The target was the protein with UniProt accession Q9LMT1.

Target sequence: MLEKESDLTAMEKPNNKHAADSFSSEDLVSPVKKAKKSEEVSGGGEAVAAVGNREAEEDKPSFVSEEKKEFLVEADVAEDKGARHTMEDVWVVLPDASLDFPGTLRCAHFAIYDGHGGRLAAEFAKKHLHLNVLSAGLPRELLDVKVAKKAILEGFRKTDELLLQKSVSGGWQDGATAVCVWILDQKVFVANIGDAKAVLARSSTTNELGNHTEAGNPLKAIVLTREHKAIYPQERSRIQKSGGVISSNGRLQGRLEVSRAFGDRHFKKFGVSATPDIHAFELTERENFMILGCDGLWEVFGPSDAVGFVQKLLKEGLHVSTVSRRLVKEAVKERRCKDNCTAIVIVFKRV

Starting nanobody, numbered sequentially along the chain: QVQLVESGGGLVQAGGSLRLSCAASGFTFSRYAMGWYRQAPGKQRELVAYIYSKGSTRYGDSVKGRFTISRGNAKNTVYLQMNSLSVEDTAVYYCAAEVTTEDSETGWYYTEDYWGQGTQVTVSS

Computed backbone of the complex, before any changes:
């Protein structure tokens, strides 16, 4: 029963294997319609993305023989200030994230923005990122992974561009990290800047009935995100080439630990980037749930520990809203997390 | 290759003290939490103490107030100071870490548990 740590100063294993975040910008797609704001926050109760079944029309064959299997997506969030006076974490839970961009593809969106130097950058990202991604052409009718990744990349770029303009006019010094999920039909996209983390709980084997025998087999924890800290090789190289100085405590200019974030306008000239790593995977019967967390959660939970905690509660029949609340409560009350702690639990169930 | 090597175990009288050390190699030590676990004969392995990379600590109920975990990141070493030892503390003590490694084919980070060989602590009355 090992516990894992949050990463402050260590170099991670090679970053050059994140091919998902290196896709070419020359694949950019045509302009998209502007979207309305996505300021809504999905509260407790049934935060379930019960998006449409791909049912046959009345005159179609009575059986659905397509190999795609419907998943019910259930998600909820919990947060706690920990020992801090302020809450600078901001979250999004949108089981139906279509907004003003209707289409036949299921679209769900979940995000945690971990603010630093104030809450303003995190709130800006909550308000604008998903809309900018939709406006940049996130697929709504025909799934295309390259188009989706381009839309996400452009959404991050546009959001930071607008935030930096607002920061100049408003005198904002704020920044925010992000861990974001989009679910389009059966494909999950994970994008991150900074040190928030996404962990996937995956069964080691597949059975024909689509449910693994959860009672006997622990789920594997798979970390889907790479942390962006100034001390890590690719990040350090970019910062140093831009004239940034990384102090002995691992902070850029003695102040900023993360190397990628929204905002932080005074650090952008030193190579701080809002360019995300983007990773995608197909949902199968093996993917049981995801945990998104700010660094506060991961300071007191290792990935496998968190997966085991959540799995135990789900096996007891607890609803995802209770599971998320218990996870954060354990982190803060029992494990004494001192930082802001926010977690989103996203459960994938076959229908 | 991840290696965890414990030292400092031995025989001690009740009421005495010992300090265990665990030297770690094969991964970026400062990024990962480190733990001490113990297993007495006929019992399940249990958590003794855990220290996160930022220095937060967690202790098993039976050792709170008597044991202190610390880490020296410059030396890639985790320590367990054990005071006020009793016969019930007799066990093999294991150093442990959960380390993530990248799968070159998928780019995913898989977690693996690593354990030291253990060091015997025997408390005599």
């Amino acid at each position: 029963m090992l516990e894992k740590e949050s990463d402050l100063t260590a170099m991670e294993k090679p970053n050059n294997k994140h091919a998902a975040d290196s896709f070419s910008s020359e694949d950019l797609v045509s302009p998209v319609k502007k979207a309305k704001k996505s300021e809504e926050v999905s509260g407790g109760g049934e935060a379930v993305a019960a998006v449409g079944n791909r049912e046959a029309e009345e005159d179609k064959p009575s059986f659905v023989s397509e190999e795609k299997k419907e998943f019910l997506v259930e998600a909820d969030v919990a947060e706690d200030k920990g020992a801090r006076h302020t809450m600078e974490d901001v979250w999004v839970v949108l089981p139906d994230a279509s907004l003003d961009f209707p289409g036949t593809l299921r679209c769900a969106h979940f995000a945690i923005y971990d603010g630093h130097g104030g809450r303003l950058a995190a709130e800006f990202a909550k308000k604008h990122l998903h809309l900018n991604v939709l406006s940049a052409g996130l697929p709504r009718e025909l799934l295309d992974v390259k188009v989706a990744k381009k839309a996400i990349l452009e959404g991050f770029r546009k959001t930071d561009e607008l935030l930096l303009q607002k920061s100049v006019s408003g005198g904002w010094q704020d920044g925010a990290t992000a861990v974001c999920v989009w679910i389009l039909d059966q494909k999950v996209f994970v994008a991150n800047i900074g040190d928030a983390k996404a962990v996937l709980a995956r069964s080691s084997t597949t059975n024909e009935l689509g449910n693994h025998t959860e009672a006997g087999n622990p789920l594997k924890a798979i970390v889907l995100t790479r942390e962006h800290k100034a001390i890590y090789p690719q990040e350090r190289s970019r910062i140093q080439k831009s004239g940034g100085v990384i102090s002995s405590n691992g902070r850029l200019q003695g102040r900023l630990e993360v190397s990628r974030a929204f905002g932080d306008r005074h650090f952008k000239k030193f190579g701080v980037s809002a360019t995300p790593d983007i990773h995608a995977f197909e949902l199968t019967e093996r993917e049981n749930f995801m945990i998104l967390g700010c660094d506060g959660l991961w300071e007191v939970f290792g990935p496998s520990d968190a997966v085991g905690f959540v799995q135990k509660l789900l096996k007891e029949g607890l609803h995802v809203s209770t599971v998320s609340r218990r996870l954060v409560k354990e982190a803060v009350k029992e494990r004494r997390c001192k930082d802001n702690c926010t977690a989103i639990v996203i459960v994938f169930k076959r229908v | 290759q991840v290696q965890l090597v414990e030292s400092g175990g031995g025989l001690v009288q009740a009421g005495g003290s010992l300090r265990l050390s665990c030297a770690a190699s094969g991964f970026t030590f400062s990024r990962y939490a480190m733990g001490w676990y113990r297993q007495a004969p006929g019992k399940q392995r249990e958590l003794v103490a855990y220290i996160y990379s930022k220095g937060s600590t967690r202790y098993g109920d039976s050792v709170k107030g008597r044991f202190t975990i610390s880490r020296g990141n410059a030396k890639n070493t985790v320590y367990l100071q054990m005071n006020s030892l009793s016969v019930e503390d007799t066990a093999v003590y294991y150093c442990a870490a959960e380390v993530t490694t990248e799968d070159s084919e998928t780019g995913w980070y898989y977690t693996e548990d690593y354990w030291g060989q253990g060091t015997q602590v025997t408390v005599s009355s």

All structures and binding outcomes here were computed, reflecting how good each interface looked to a model, and none was checked by experiment.

The first variant combined Thr28Met, Ser53Tyr and Ala97Phe, and predicted binding was essentially unchanged. Neither it nor the starting nanobody could be placed reliably on the target, so added bulk in CDR1, CDR2 and CDR3 revealed no dependable contact. The starting design was kept.

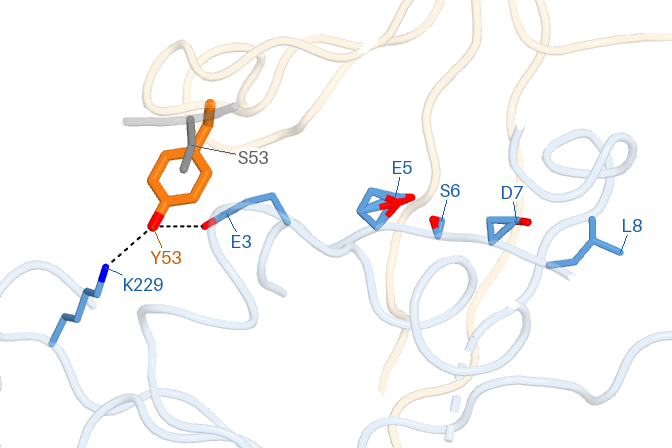
Ser53Tyr is shown near target Glu3, Glu5 and Lys229, with the old side chain gray, the new one orange and target residues blue. Dashes in these pictures mark polar contacts in a single prediction; the discussion ignores those that don't recur across predictions.

Thr28Leu, Ala33Lys, Glu98Trp and Tyr114Asn were together predicted to impair binding. With the placement still uncertain, no contact could explain the effect of these CDR1 and CDR3 substitutions, and they were dropped.

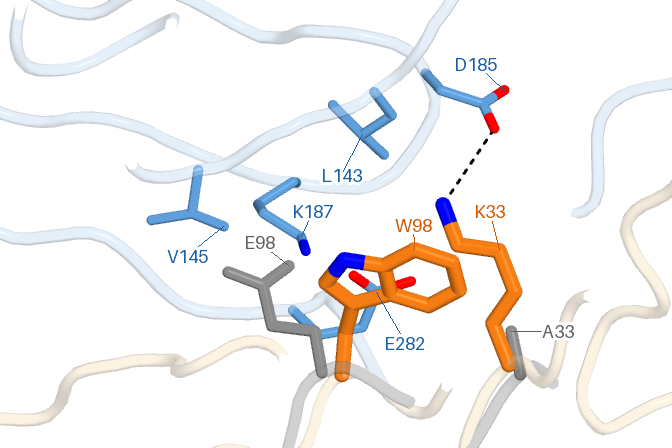
Glu98Trp and Ala33Lys appear near target Leu143, Asp185 and Lys187, with the old binder overlaid on the new pose.

With Tyr50Ala, Ser62Phe, Thr101Lys, Glu105Ala and Asp113Tyr, predicted binding was far stronger, making this the best design so far. The nanobody now had a defined pose, in which Tyr113 of CDR3 rested against target Ser304, while the other new residues made no lasting contact. Removing a negative charge near target Asp305 may have helped, but no single substitution could be credited.

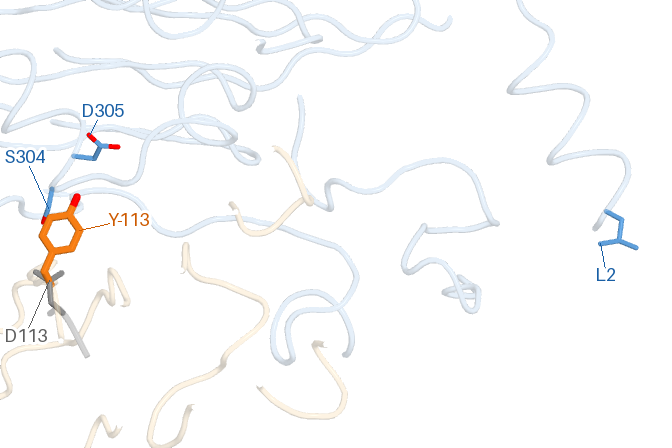
Asp113Tyr is shown with target Leu2, Ser304 and Asp305.

Phe27Ser, Thr100Glu and the reversion Ala105Glu made the nanobody far more likely to bind, by the model, and all were carried forward. Position 27 in CDR1 stayed clear of the target. In CDR3, Glu100 only grazed target Val223, where threonine had packed, and Glu105 brushed target Thr205.

The pose also shifted. Binder Tyr32 met target Pro303, binder Arg58 formed a salt bridge with target Glu330, and binder Glu98 moved its hydrogen bond from the target's Asp305 backbone to Ser304. These gains plausibly outweighed lost packing against target Tyr232 and Leu200.

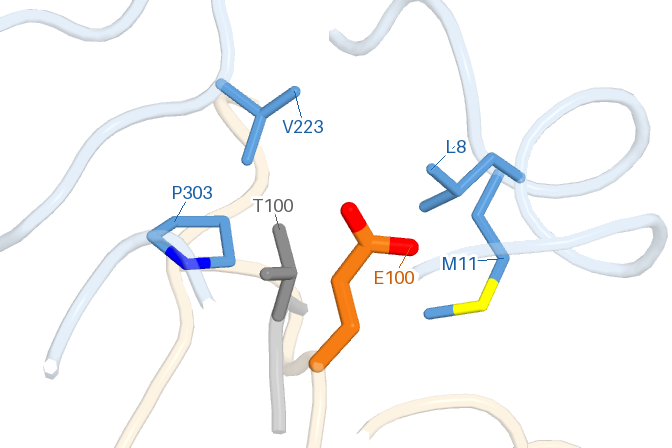
Thr100Glu is shown with target Leu8, Met11, Val223 and Pro303.

Next came Arg31Ser, Lys101Val and Trp108Phe, a combination predicted to be severely damaging. Arg31 in CDR1 had lain against target Ser6 and Asp7, and Trp108 in CDR3 had covered target Ile222, Leu224 and His279, whereas Lys101 had lacked a steady partner. The variant could no longer be placed reliably, which left the cause unclear, and it was discarded.

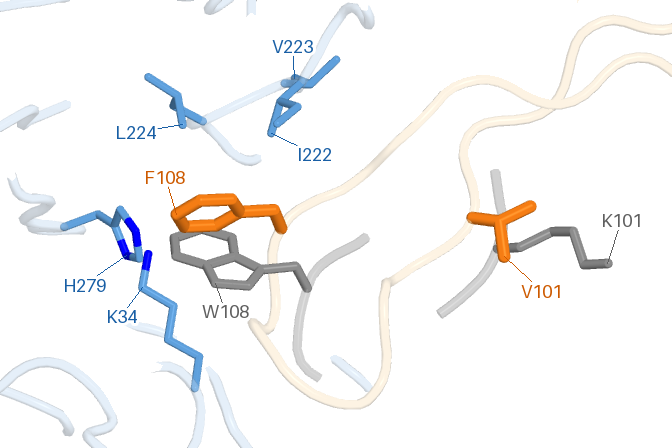
Trp108Phe and Lys101Val appear with target Ile222, Leu224 and His279, the old binder overlaid on the new pose.

Ala33Phe, Tyr52Trp, Ser53His and Gly107Tyr gave much weaker predicted binding and were not kept. In CDR2, Trp52 still packed against target Glu299 and Val300 but lacked the tyrosine's hydrogen bond to the Val300 backbone. As the pose shifted, binder His53 engaged target Ser24 and Glu26, binder Tyr107 met target Lys33 and Lys36, and position 33 of the binder lost its faint contact. Losing the tyrosine hydroxyl was a plausible cause, though the added bulk elsewhere could also have displaced the loops.

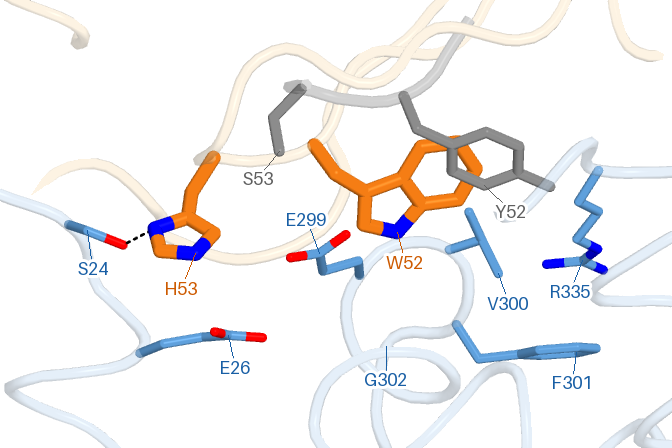
Tyr52Trp and Ser53His are shown with target Ser24, Glu26, Glu299 and Val300.

The set Thr28Ile, Arg31Ser, Lys101Thr, Ser104Glu and Trp108Phe was predicted to be slightly advantageous and became the best design so far. In a different pose, binder Phe108 covered target Ile222, Leu224 and His279 as tryptophan had, suggesting that a smaller ring sufficed for this largely hydrophobic patch. The other new residues had no steady partners. Arg31Ser and Trp108Phe had fared badly alongside Lys101Val, so that loss probably reflected the valine or that particular combination.

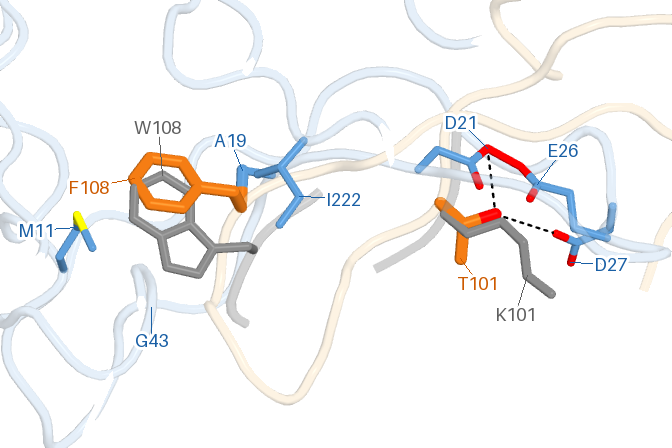
Trp108Phe and Lys101Thr appear with target Met11, Ala19 and Ile222, the old binder overlaid on the new pose.

Phe29Ile alone was predicted to be tolerated, with no real gain, and was not adopted. This CDR1 phenylalanine had skimmed target Leu28, while isoleucine, in another pose, lay against target Met11 and Lys13. Contacts with this N-terminal stretch varied from pose to pose, which suggested that it was an unreliable anchor.

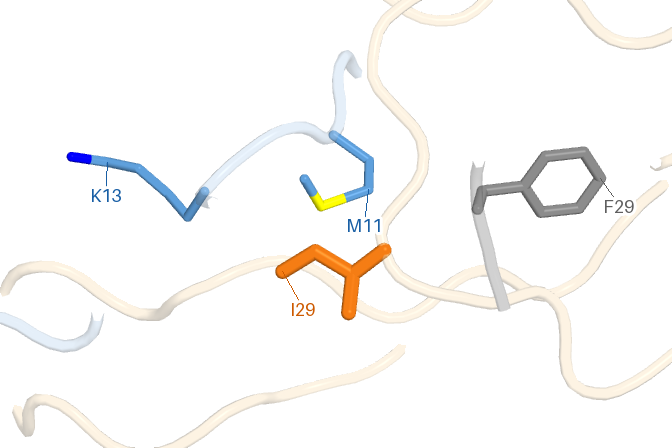
Phe29Ile appears with target Met11 and Lys13, the old binder overlaid on the new pose.

After Glu104Ser and Thr106Ile in CDR3, the model rated binding far less likely, and both were discarded. Position 104 had no stable contact either way. Binder Thr106 had lightly touched target Asn16, Arg202 and Ile222, and isoleucine packed against Ile222 in a different pose. That hydrophobic pairing looked reasonable, so the local contacts did not explain the loss.

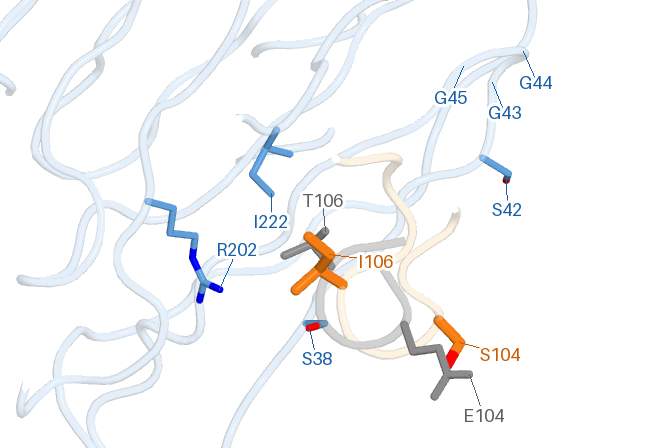
Thr106Ile and Glu104Ser are shown with target Ser38, Arg202 and Ile222.

Ser53Arg slightly weakened predicted binding, so serine stayed. The CDR2 serine had no steady partner, whereas arginine, in a changed pose, lay against target Met11 and formed a salt bridge with target Glu227. It also approached target Lys197, and repulsion between these positive charges may have cancelled the benefit.

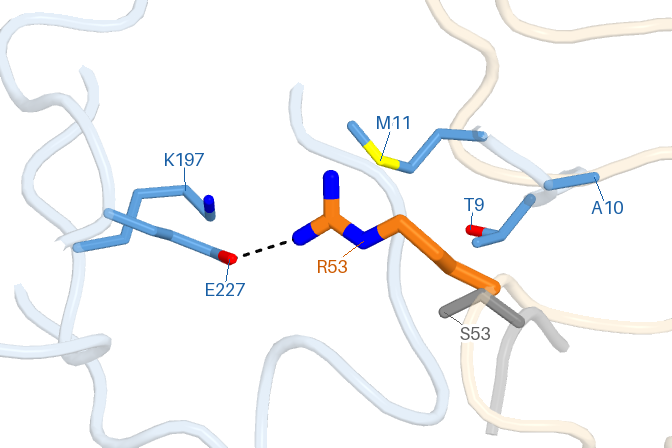
Ser53Arg is shown with target Met11, Lys197 and Glu227.

Phe29Glu in CDR1 and Gly60Ala in the framework were predicted to improve binding, giving a new best design so far. Neither new residue held a contact with the target. The pose shifted so that binder Glu98 packed against target Pro303, while binder Ser56 lost a hydrogen bond to the target's Glu299 backbone. The benefit was presumably indirect, perhaps arising from how the loops sat.

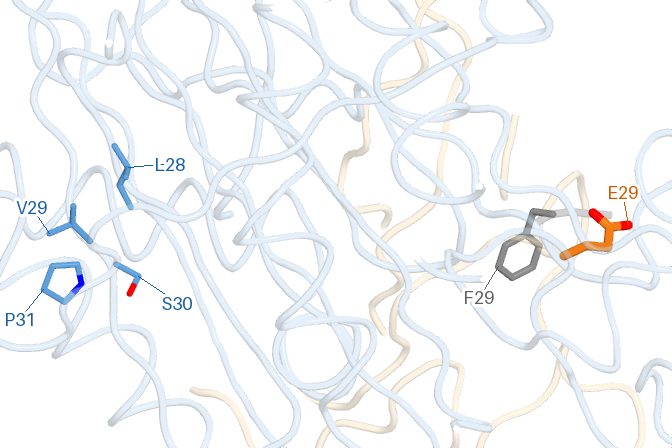
Phe29Glu is shown with target Leu28, Val29, Ser30 and Pro31.

Tyr109Trp, together with the reversions Glu29Phe and Ala60Gly, was predicted to impair binding slightly and was not retained. In CDR3, Trp109 preserved the backbone hydrogen bond with target Val223 and the packing against target Arg226, and added packing against Val223. Binder positions 29 and 60 remained out of contact, but the pose shifted and binder Lys54 lost its salt bridge to target Asp295. Because the reversions undid an earlier gain, tryptophan could not be blamed on its own.

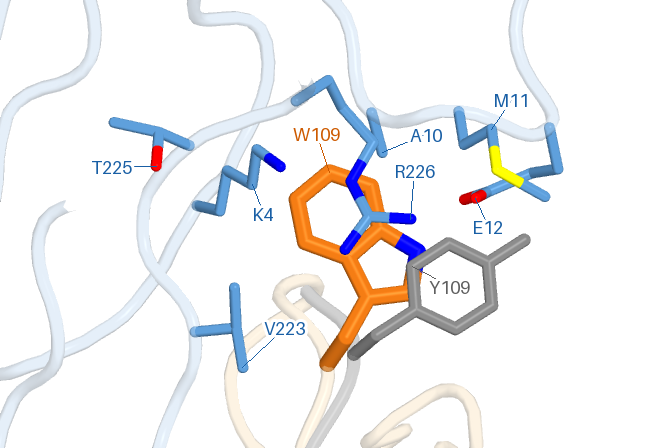
Tyr109Trp is shown with target Val223, Thr225 and Arg226.

When Glu29Phe and Ala60Gly were paired instead with Gly107Asn, predicted binding was weaker, and the variant was set aside. Position 107 in CDR3 merely traded a glancing contact with target Asn16 for one with His18, and the reverted residues had no steady partners. Binder Arg58 lost its salt bridge with target Glu330, which may have contributed.

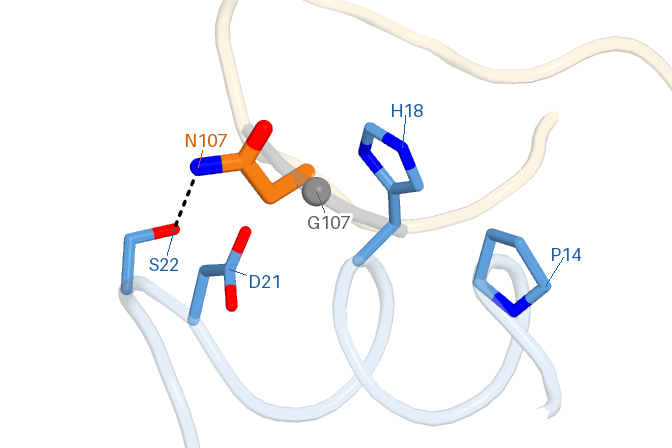
Gly107Asn is shown with target Pro14, His18, Asp21 and Ser22.

The single substitution Glu105Trp was predicted to be highly damaging and was rejected. The CDR3 glutamate had no lasting contact, while tryptophan lay against target Lys13 and hydrogen-bonded to it through the binder's backbone. In the shifted pose, binder Tyr32 gained contacts with target Lys197 and Trp298. However, binder Lys54 and Asp103 lost their salt bridges to target Asp295 and Lys220, and binder Phe108 left target His279. The large ring apparently won new contacts at the expense of more valuable ones.

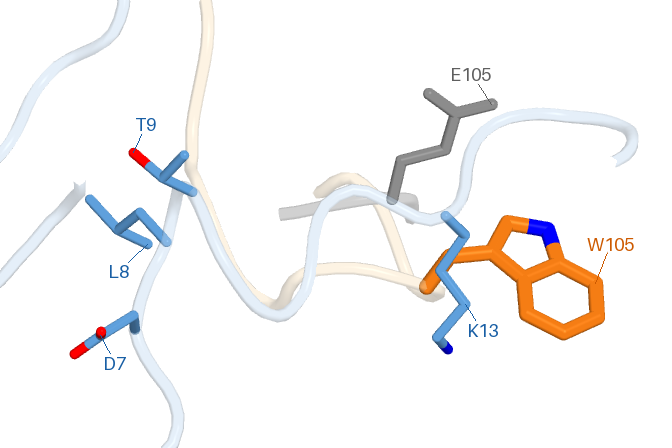
Glu105Trp is shown with target Asp7, Leu8, Thr9 and Lys13.

Glu29Ser, Phe62Ser and Tyr114His left predicted binding about level, and the best design so far stood. None of these positions engaged the target before or after, although a shift in pose removed the packing of binder Glu98 against target Pro303. Glutamate itself therefore seemed dispensable at position 29.

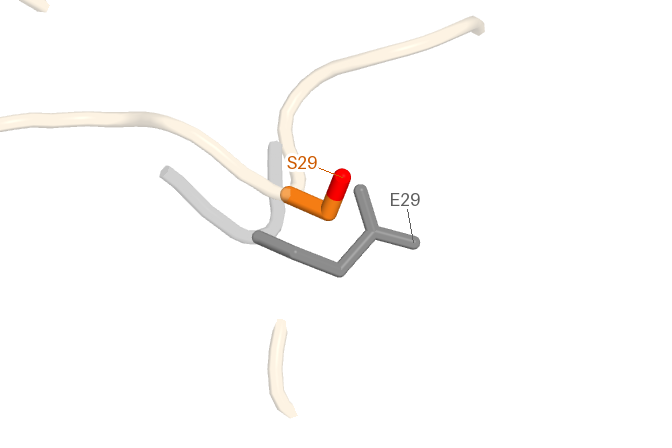
Glu29Ser is shown with no target residue near enough to draw.

Glu105Val made no appreciable difference to predicted binding, so glutamate remained. Valine gained packing against target Thr9, and other binder residues picked up target Leu8 and Gly302, but the salt bridges to target Glu330 and Lys220 were lost, as was binder Glu98's packing against target Pro303. Gains and losses seemed to balance. Unlike tryptophan, the smaller valine left the pose in place.

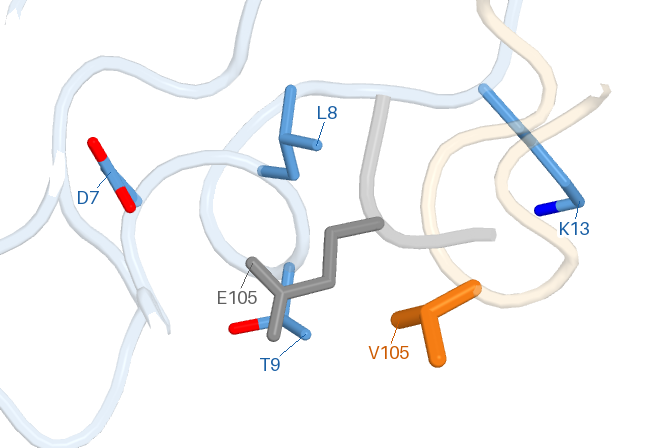
Glu105Val is shown with target Asp7, Leu8, Thr9 and Lys13.

The best design overall was the one that introduced Phe29Glu and Gly60Ala, and it also carried Phe27Ser, Thr28Ile, Arg31Ser, Tyr50Ala, Ser62Phe, Thr100Glu, Ser104Glu, Trp108Phe and Asp113Tyr. Its interface was confidently modelled, and its predicted binding was far stronger than that of the starting nanobody.

Final sequence: QVQLVESGGGLVQAGGSLRLSCAASGSIESSYAMGWYRQAPGKQRELVAAIYSKGSTRYADFVKGRFTISRGNAKNTVYLQMNSLSVEDTAVYYCAAEVETEDEETGFYYTEYYWGQGTQVTVSS

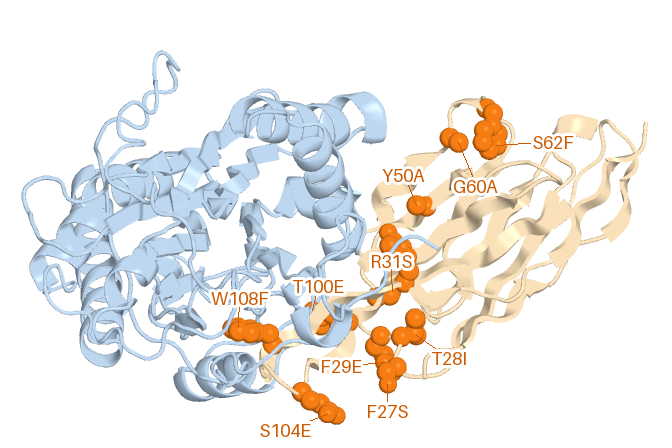
The final complex is shown with the target pale blue, the binder pale orange and side chains that differ from the start as orange spheres.

The predictions favored a binder whose CDR3 ran along a target strand, with Tyr109 and Thr111 pairing backbone to backbone with target Val223 and Ala221. Aromatic side chains suited this surface: phenylalanine or tryptophan at 108 against target Ile222, Leu224 and His279, and Tyr110 against target Lys220 and Ile222. At the nearby helix, the binder's polar Glu98 and Thr111 hydrogen-bonded to target Ser304, and its Tyr32 rested on target Pro303. Tyrosine at binder position 52 supplied both packing and a hydrogen bond to the target's Val300 backbone.

Around this core, the predictions favored complementary charges, pairing binder Lys54 with target Asp195 and Asp295, and binder Arg58, Glu100 and Asp103 with target Glu330, Arg226 and Lys220, respectively. They argued strongly against tryptophan at binder position 105 and mildly against arginine at 53, while Trp52, Val101 and Ile106 were suspect only as members of damaging combinations. Extra contact with the target's N-terminal stretch was generally not worth disturbing the core or its salt bridges.